The target is a Roadblock/LAMTOR2 domain-containing protein from Myxococcota: METQQIEKRPLRLPPLPRPGKPLYERRRNRFQDTKSALIAAFDGAVSRGELDLVVVADESGFVVSQSTTDLDLTMLAAVTPLVGRGRARATVKRDGQERGLSVKAIEVLGETLYVACLGGKFGSRERELATSASAAKRILLS

The starting design was a 75-residue minibinder: QPPKPVILILRSPKPSSKGLEITLETNDLEADFDAEKGEATIHYKDDPTVSQRVQVLSMERIGDILIAHAHLIRN

Co-folded model of the target and the binder:
Amino acid sequence: METQQIEKRPLRLPPLPRPGKPLYERRRNRFQDTKSALIAAFDGAVSRGELDLVVVADESGFVVSQSTTDLDLTMLAAVTPLVGRGRARATVKRDGQERGLSVKAIEVLGETLYVACLGGKFGSRERELATSASAAKRILLS
Amino acid sequence: QPPKPVILILRSPKPSSKGLEITLETNDLEADFDAEKGEATIHYKDDPTVSQRVQVLSMERIGDILIAHAHLIRN
């Protein structure tokens, strides 16, 4: 969707509006493609593993990306680095029901990110964690 | 001195069926409490520059274990 500060006045296409700005426009469009690709990969993992969610947090515990969910992931993301570093154990409940949590660290461009999967059976959750971690690394590096 | 276990129970600021309850157990964290604000800064014992702020709702001590109910505070 284009909110069109300039769309009604095309001069020369490429899709980017100006020669001095093509890198900025490509980076913005690339960011949306990256965001969509991550969400799609994680939604696939949720479906295949019958998980509650997948979330990626940075070292500070802020959400980088997540599967599609109505759940509030703010607190889970905040504790995910502690769990991923092996410095804390976390018990997670959803509607009073304990849900399994698995966390894996990945290295991307000199940063450590933490991928977390909630729910499902242990074997499926661990498989989808590995798959999601691999996909996240590939997509973020592309 | 040996570390004392801390159990931190994080809750959403609002009750919601969309919320998760997280109980965090660790010997590896310390808390600096600000009694005037009712806040704490939770940090790694060996790296105080990595920290999280929480609003403390209640604290309870059972033997050597400190149990705190808190909300996460984001900057």
């Amino acid at each position: 969707m284009e909110t069109q500060q300039i769309e009604k006045r095309p001069l020369r296409l490429p899709p980017l509006p100006r020669p001095g700005k093509p890198l900025y426009e490509r980076r913005r469009n690339r960011f949306q493609d990256t965001k969509s690709a991550l969400i799609a990969a994680f939604d696939g993992a949720v479906s295949r593993g019958e998980l509650d969610l997948v979330v990626v947090a940075d070292e500070s515990g802020f959400v980088v990306s997540q599967s599609t969910t109505d759940l509030d992931l703010t607190m889970l993301a905040a504790v995910t680095p502690l769990v991923g570093r092996g410095r804390a154990r976390a018990t997670v409940k959803r509607d009073g029901q304990e849900r399994g949590l698995s966390v894996k660290a990945i290295e991307v461009l000199g940063e450590t990110l933490y991928v977390a999967c909630l729910g499902g059976k242990f074997g499926s959750r661990e498989r989808e964690l590995a798959t999601s971690a691999s996909a996240a690394k590939r997509i973020l590096l592309s | 001195q040996p570390p004392k276990p801390v159990i931190l129970i994080l809750r959403s600021p609002k009750p919601s069926s969309k919320g998760l309850e997280i109980t965090l157990e660790t010997n590896d964290l310390e808390a600096d409490f600000d009694a005037e604000k009712g806040e704490a800064t939770i940090h790694y014992k060996d790296d105080p520059t990595v920290s999280q702020r929480v609003q403390v709702l209640s604290m309870e001590r059972i033997g050597d274990i400190l149990i705190a109910h808190a909300h996460l505070i984001r900057n």

The site combined an exposed strand edge, target Arg89 to Lys93, with a nonpolar helical surface formed by target Met75, Leu76, Val79 and Leu82. Target Arg85 and Arg87 made one end basic. The binder's second strand paired with the exposed edge and turned side chains toward the helical surface. All structures and changes in binding described here came from computation, not from measurement.

## Mutant 1

Changing Glu21 to Arg in the second strand ranked worse than the start, which remained the current lead. Glu21 had made a backbone hydrogen bond with target Lys93, and the mutant could not be placed reliably. A positive charge beside that lysine may have been repelled.

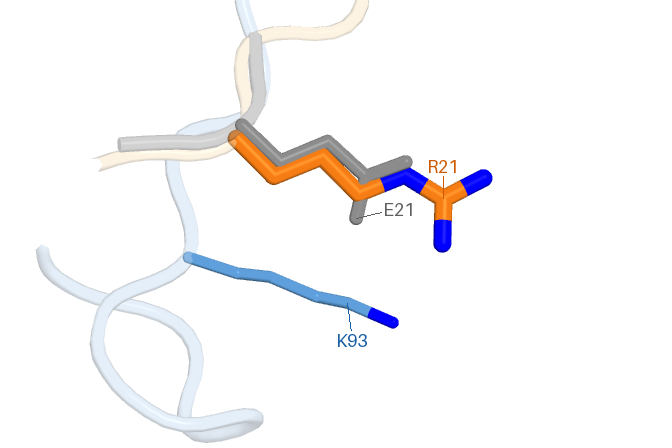
Glu21 to Arg beside target Lys93, with the old side chain gray, the new one orange and the target blue. Throughout, dashed lines are the polar contacts of just the one model drawn; the text follows the consensus of the predictions, so the two can differ.

## Mutant 2

Computed binding went down with Glu21 to Gln and Thr26 to Val. Further along the same strand, Thr26 had touched target Ala88 and hydrogen-bonded to the backbone of target Arg87. No dependable complex emerged, and losing either the charge or the hydroxyl could have been responsible.

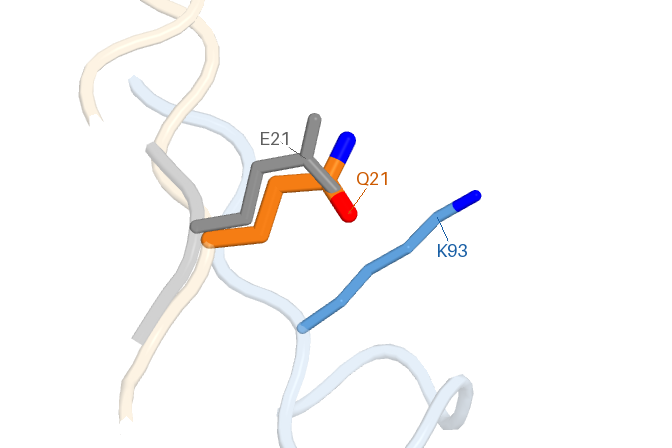
Glu21 to Gln beside target Lys93.

## Mutant 3

The loop edit Ser17 to Met left the ranking about the same. Serine had grazed target Leu71 and Asp95, whereas methionine rested against target Asp72, a peripheral contact of no evident value.

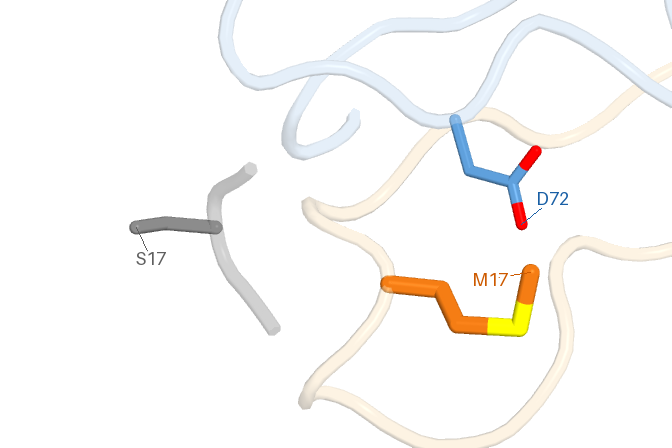
Ser17 to Met near target Asp72, with the old binder overlaid on the new pose.

## Mutant 4

Tyr44 to Ile, in the fourth strand, was computed to be neutral. Tyrosine had lain against target Leu82, Arg85 and Arg87, hydrogen-bonding to Arg85. Isoleucine kept only the contacts with target Leu82 and Arg87, suggesting that the hydrogen bond was dispensable.

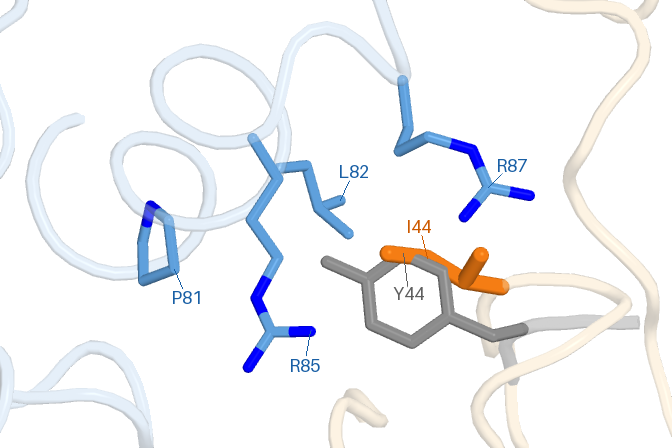
Tyr44 to Ile among target Pro81, Leu82, Arg85 and Arg87.

## Mutant 5

Combining Lys18 to Tyr with Tyr44 to Asp scarcely moved computed binding. Loop residue 18 lost its packing against target Asp70 and its backbone bond to target Asp72, while binder Leu20 reached target Leu71. Asp44 formed salt bridges with target Arg85 and Arg87, but binder Asp28 lost its own bridge to the latter. Gains and losses may have cancelled.

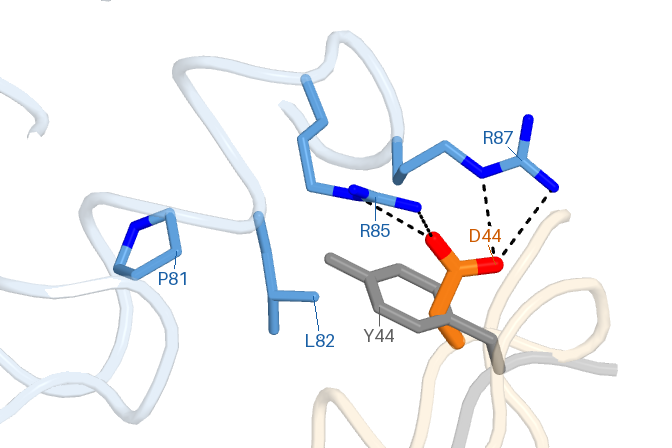
Tyr44 to Asp among target Pro81, Leu82, Arg85 and Arg87.

## Mutant 6

The calculation neither favored nor disfavored Tyr44 to Gln with Arg74 to Tyr. Gln44 retained only target Leu82. In its loop, Tyr74 still met target Thr74 but gave up arginine's contact with target Phe62 and its hydrogen bond to the backbone of target Gly61. Binder Lys18 also lost its backbone bond, so none of these interactions appeared essential.

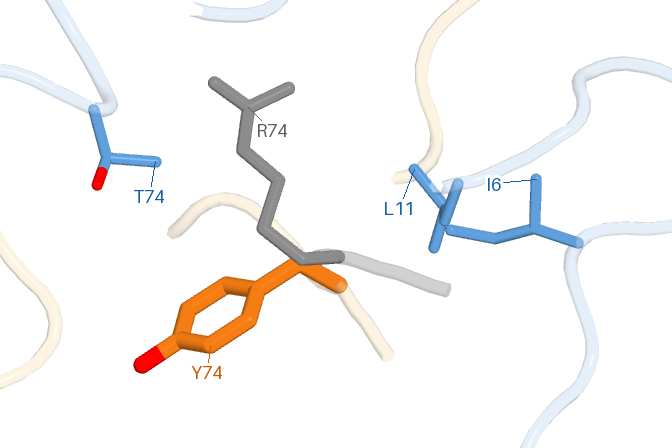
Arg74 to Tyr with target Ile6, Leu11 and Thr74, the old binder overlaid on the new pose.

## Mutant 7

Asp28 to Ser with Tyr44 to Phe ranked about level with the current lead. Loop residue 28 traded its salt bridge to target Arg87 for a hydrogen bond, and phenylalanine preserved tyrosine's packing without the bond to target Arg85. Binder Leu20 gained target Leu71, while binder Lys18 lost its backbone bond.

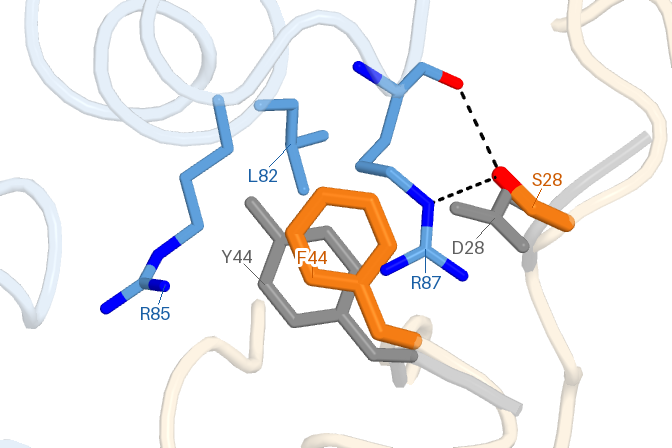
Tyr44 to Phe and Asp28 to Ser near target Leu82, Arg85 and Arg87, the old binder overlaid on the new pose.

## Mutant 8

Ile22 to Arg with Leu72 to Phe was strongly disfavored by the calculation. Ile22, in the second strand, had nestled against target Met75, Leu76 and Val79, and Leu72, in the sixth, against target Met75 and Ala78. The mutant's placement was uncertain. Burying a charge in this nonpolar patch was a plausible cause, though the larger ring may also have crowded it.

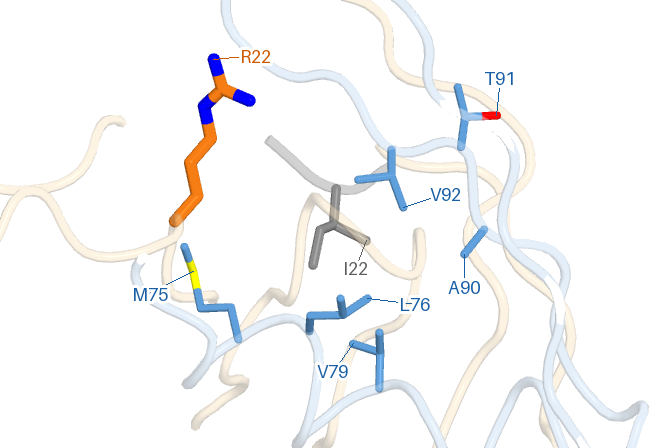
Ile22 to Arg, overlaid on the earlier pose, near target Met75, Leu76, Val79 and Val92.

## Mutant 9

Lys18 to Ala with Glu21 to Asp was expected to leave affinity essentially unchanged, and the start remained the current lead. The backbone bonds to target Asp72 and Lys93 survived, and binder Leu20 gained target Leu71. Tolerance of aspartate fitted a preference for negative charge at position 21.

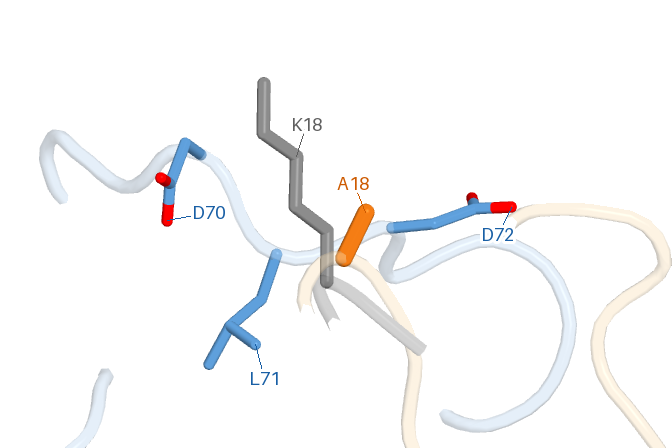
Lys18 to Ala beside target Asp70, Leu71 and Asp72.

## Mutant 10

With Thr26 to Ser and Gln52 to Tyr, computed binding went up, and this mutant became the current lead. Serine kept threonine's contacts. In the fifth strand, Gln52 had hydrogen-bonded to the backbone of target Ser60; tyrosine instead lay against target Ala78 and Leu82 and bonded to the backbone of that alanine. Binder Ile22 also reached target Val92. The added packing probably helped, although neither edit was tested alone.

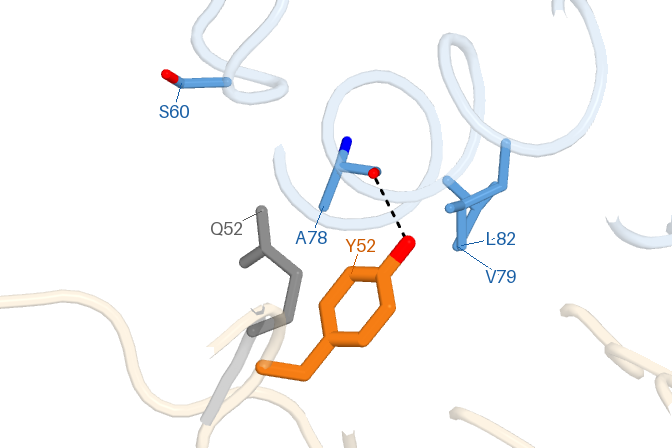
Gln52 to Tyr with target Ser60, Ala78, Val79 and Leu82.

## Mutant 11

Pro5 to Lys, in the first strand, ranked far better and was carried forward. Neither residue made a lasting contact with the target, so the contacts did not explain the result. Replacing proline restores a backbone NH, which may have steadied the binder's own sheet.

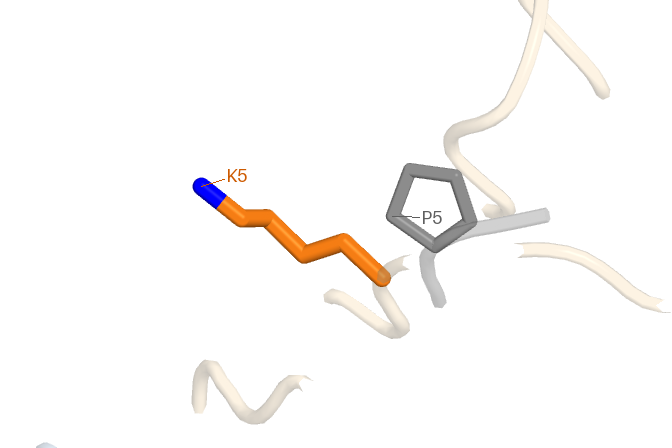
Pro5 to Lys, with no target residue close enough to draw.

## Mutant 12

Ile22 to Gln with Leu24 to Tyr was expected to reduce affinity sharply. Gln22 lost target Val79, although it hydrogen-bonded to the backbone of target Leu76. On the same strand face, Leu24 had touched target Val79 and Ala88, whereas tyrosine met target Val79, Val83 and Ala90. Binder Leu72 lost target Thr74. Both edits brought polar groups onto a nonpolar surface, probably at a cost in shedding water.

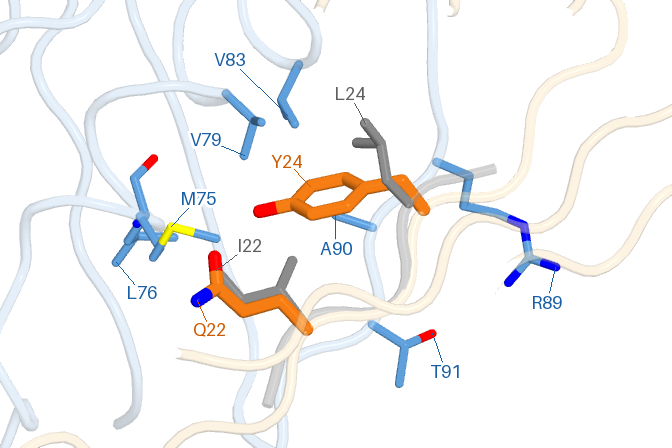
Ile22 to Gln and Leu24 to Tyr near target Met75, Leu76, Val79, Val83 and Ala90.

## Mutant 13

Gly19 to Ser with Thr23 to Asp was computed to be favorable, and both edits joined the current lead. Loop residue Gly19 had only brushed target Leu71, and serine made no persistent contact. Asp23 kept threonine's backbone pairing with target Thr91. No new contact explained the gain; a stiffer loop or an acid near the target's basic strand might have contributed.

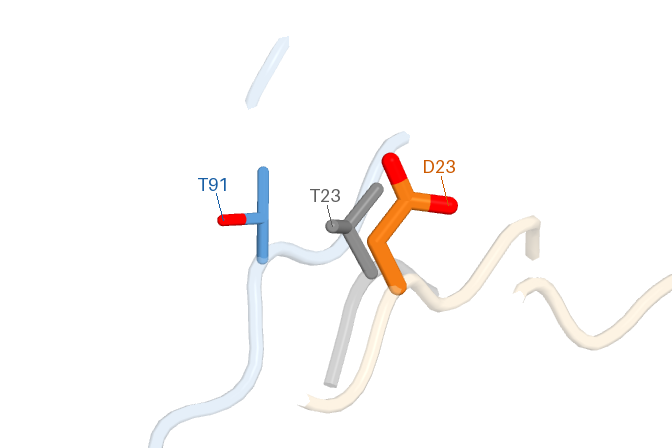
Thr23 to Asp opposite target Thr91.

## Mutant 14

Computed binding fell steeply for Glu21 to Met with Tyr44 to Asp. The old residues had engaged target Lys93 and the patch around target Arg85, respectively, and the mutant had no trustworthy pose. Because Asp44 had been tolerated earlier, suspicion fell on losing Glu21, though the background now differed.

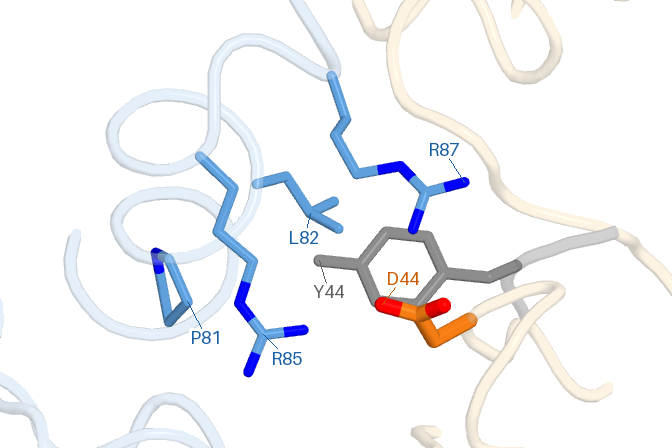
Tyr44 to Asp, overlaid on the earlier pose, among target Pro81, Leu82, Arg85 and Arg87.

## Mutant 15

Leu20 to Ala with Arg74 to Lys ranked worse than the current lead. From its loop, Leu20 had filled a pocket lined by target Leu71, Leu76, Val92, Arg94 and Leu118, of which alanine reached only Leu71. Lys74 retained just target Thr74. Since similar losses at binder position 74 had been tolerated in mutant 6, the emptied pocket was the likelier cause.

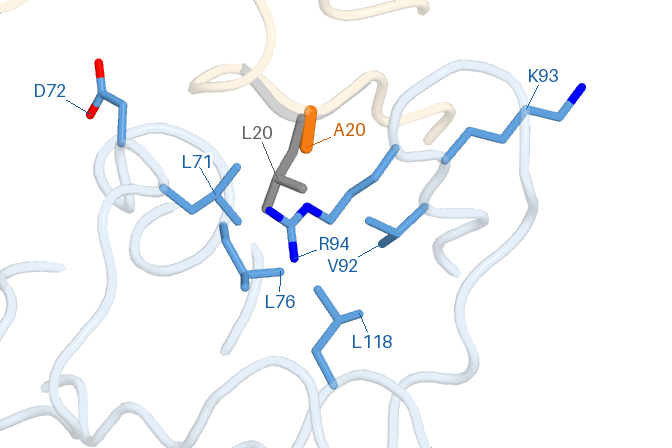
Leu20 to Ala among target Leu71, Leu76, Val92, Arg94 and Leu118.

## Mutant 16

Leu10 to Phe with Tyr44 to Arg was computed to be highly unfavorable. Leu10, in the first strand, had only skimmed target Met75 and Val79, while Tyr44 had lain against target Leu82, Arg85 and Arg87. Without a reliable model of the complex, repulsion between arginines could not be distinguished from crowding by the new ring.

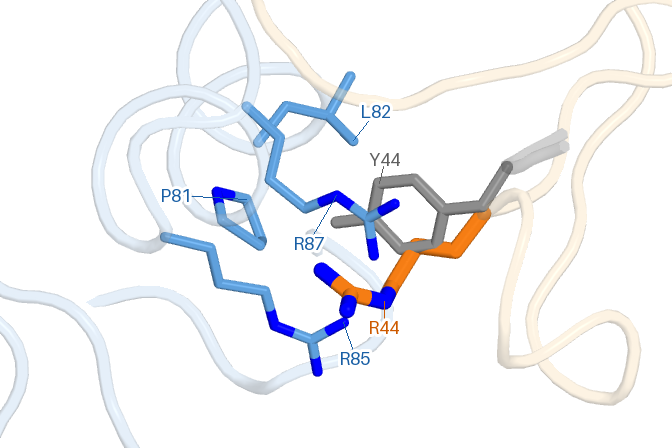
Tyr44 to Arg, overlaid on the earlier pose, among target Pro81, Leu82, Arg85 and Arg87.

## What the predictions favored

Mutant 13 was the best design overall and ranked far better than the start, with a confidently predicted interface. It carried Pro5 to Lys, Gly19 to Ser, Thr23 to Asp, Thr26 to Ser and Gln52 to Tyr.

Its sequence was: QPPKKVILILRSPKPSSKSLEIDLESNDLEADFDAEKGEATIHYKDDPTVSYRVQVLSMERIGDILIAHAHLIRN

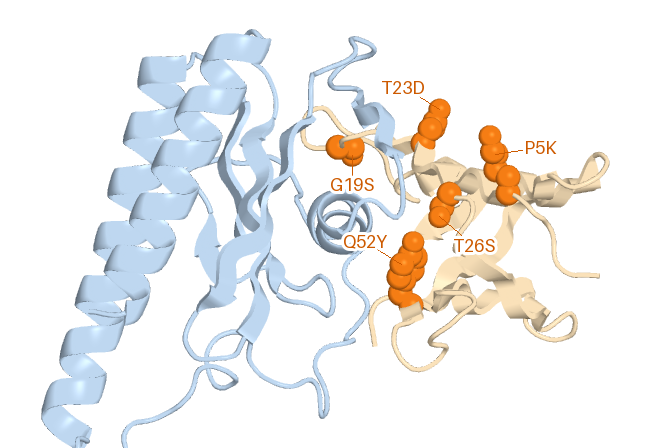
The final complex, with the target pale blue, the binder pale orange and side chains that differ from the start as orange spheres.

The predictions favored a binder whose residues 21, 23 and 25 paired through the backbone with target Lys93, Thr91 and Arg89. Nonpolar side chains at binder Leu20, Ile22 and Leu24 covered the adjoining surface, supported by binder Tyr52 and Leu72. The preferred designs also had an acid at position 21, a small hydroxyl side chain at 26 and, away from the interface, lysine rather than proline at 5. Binder positions 17, 18, 28, 44 and 74 accepted some variation.

The predictions argued most directly against a positive charge at binder position 21. On the less certain evidence of paired edits, they also disfavored neutral residues there, polar groups at 22 and 24, a small side chain at 20, and arginine at 44 facing the target's own arginines.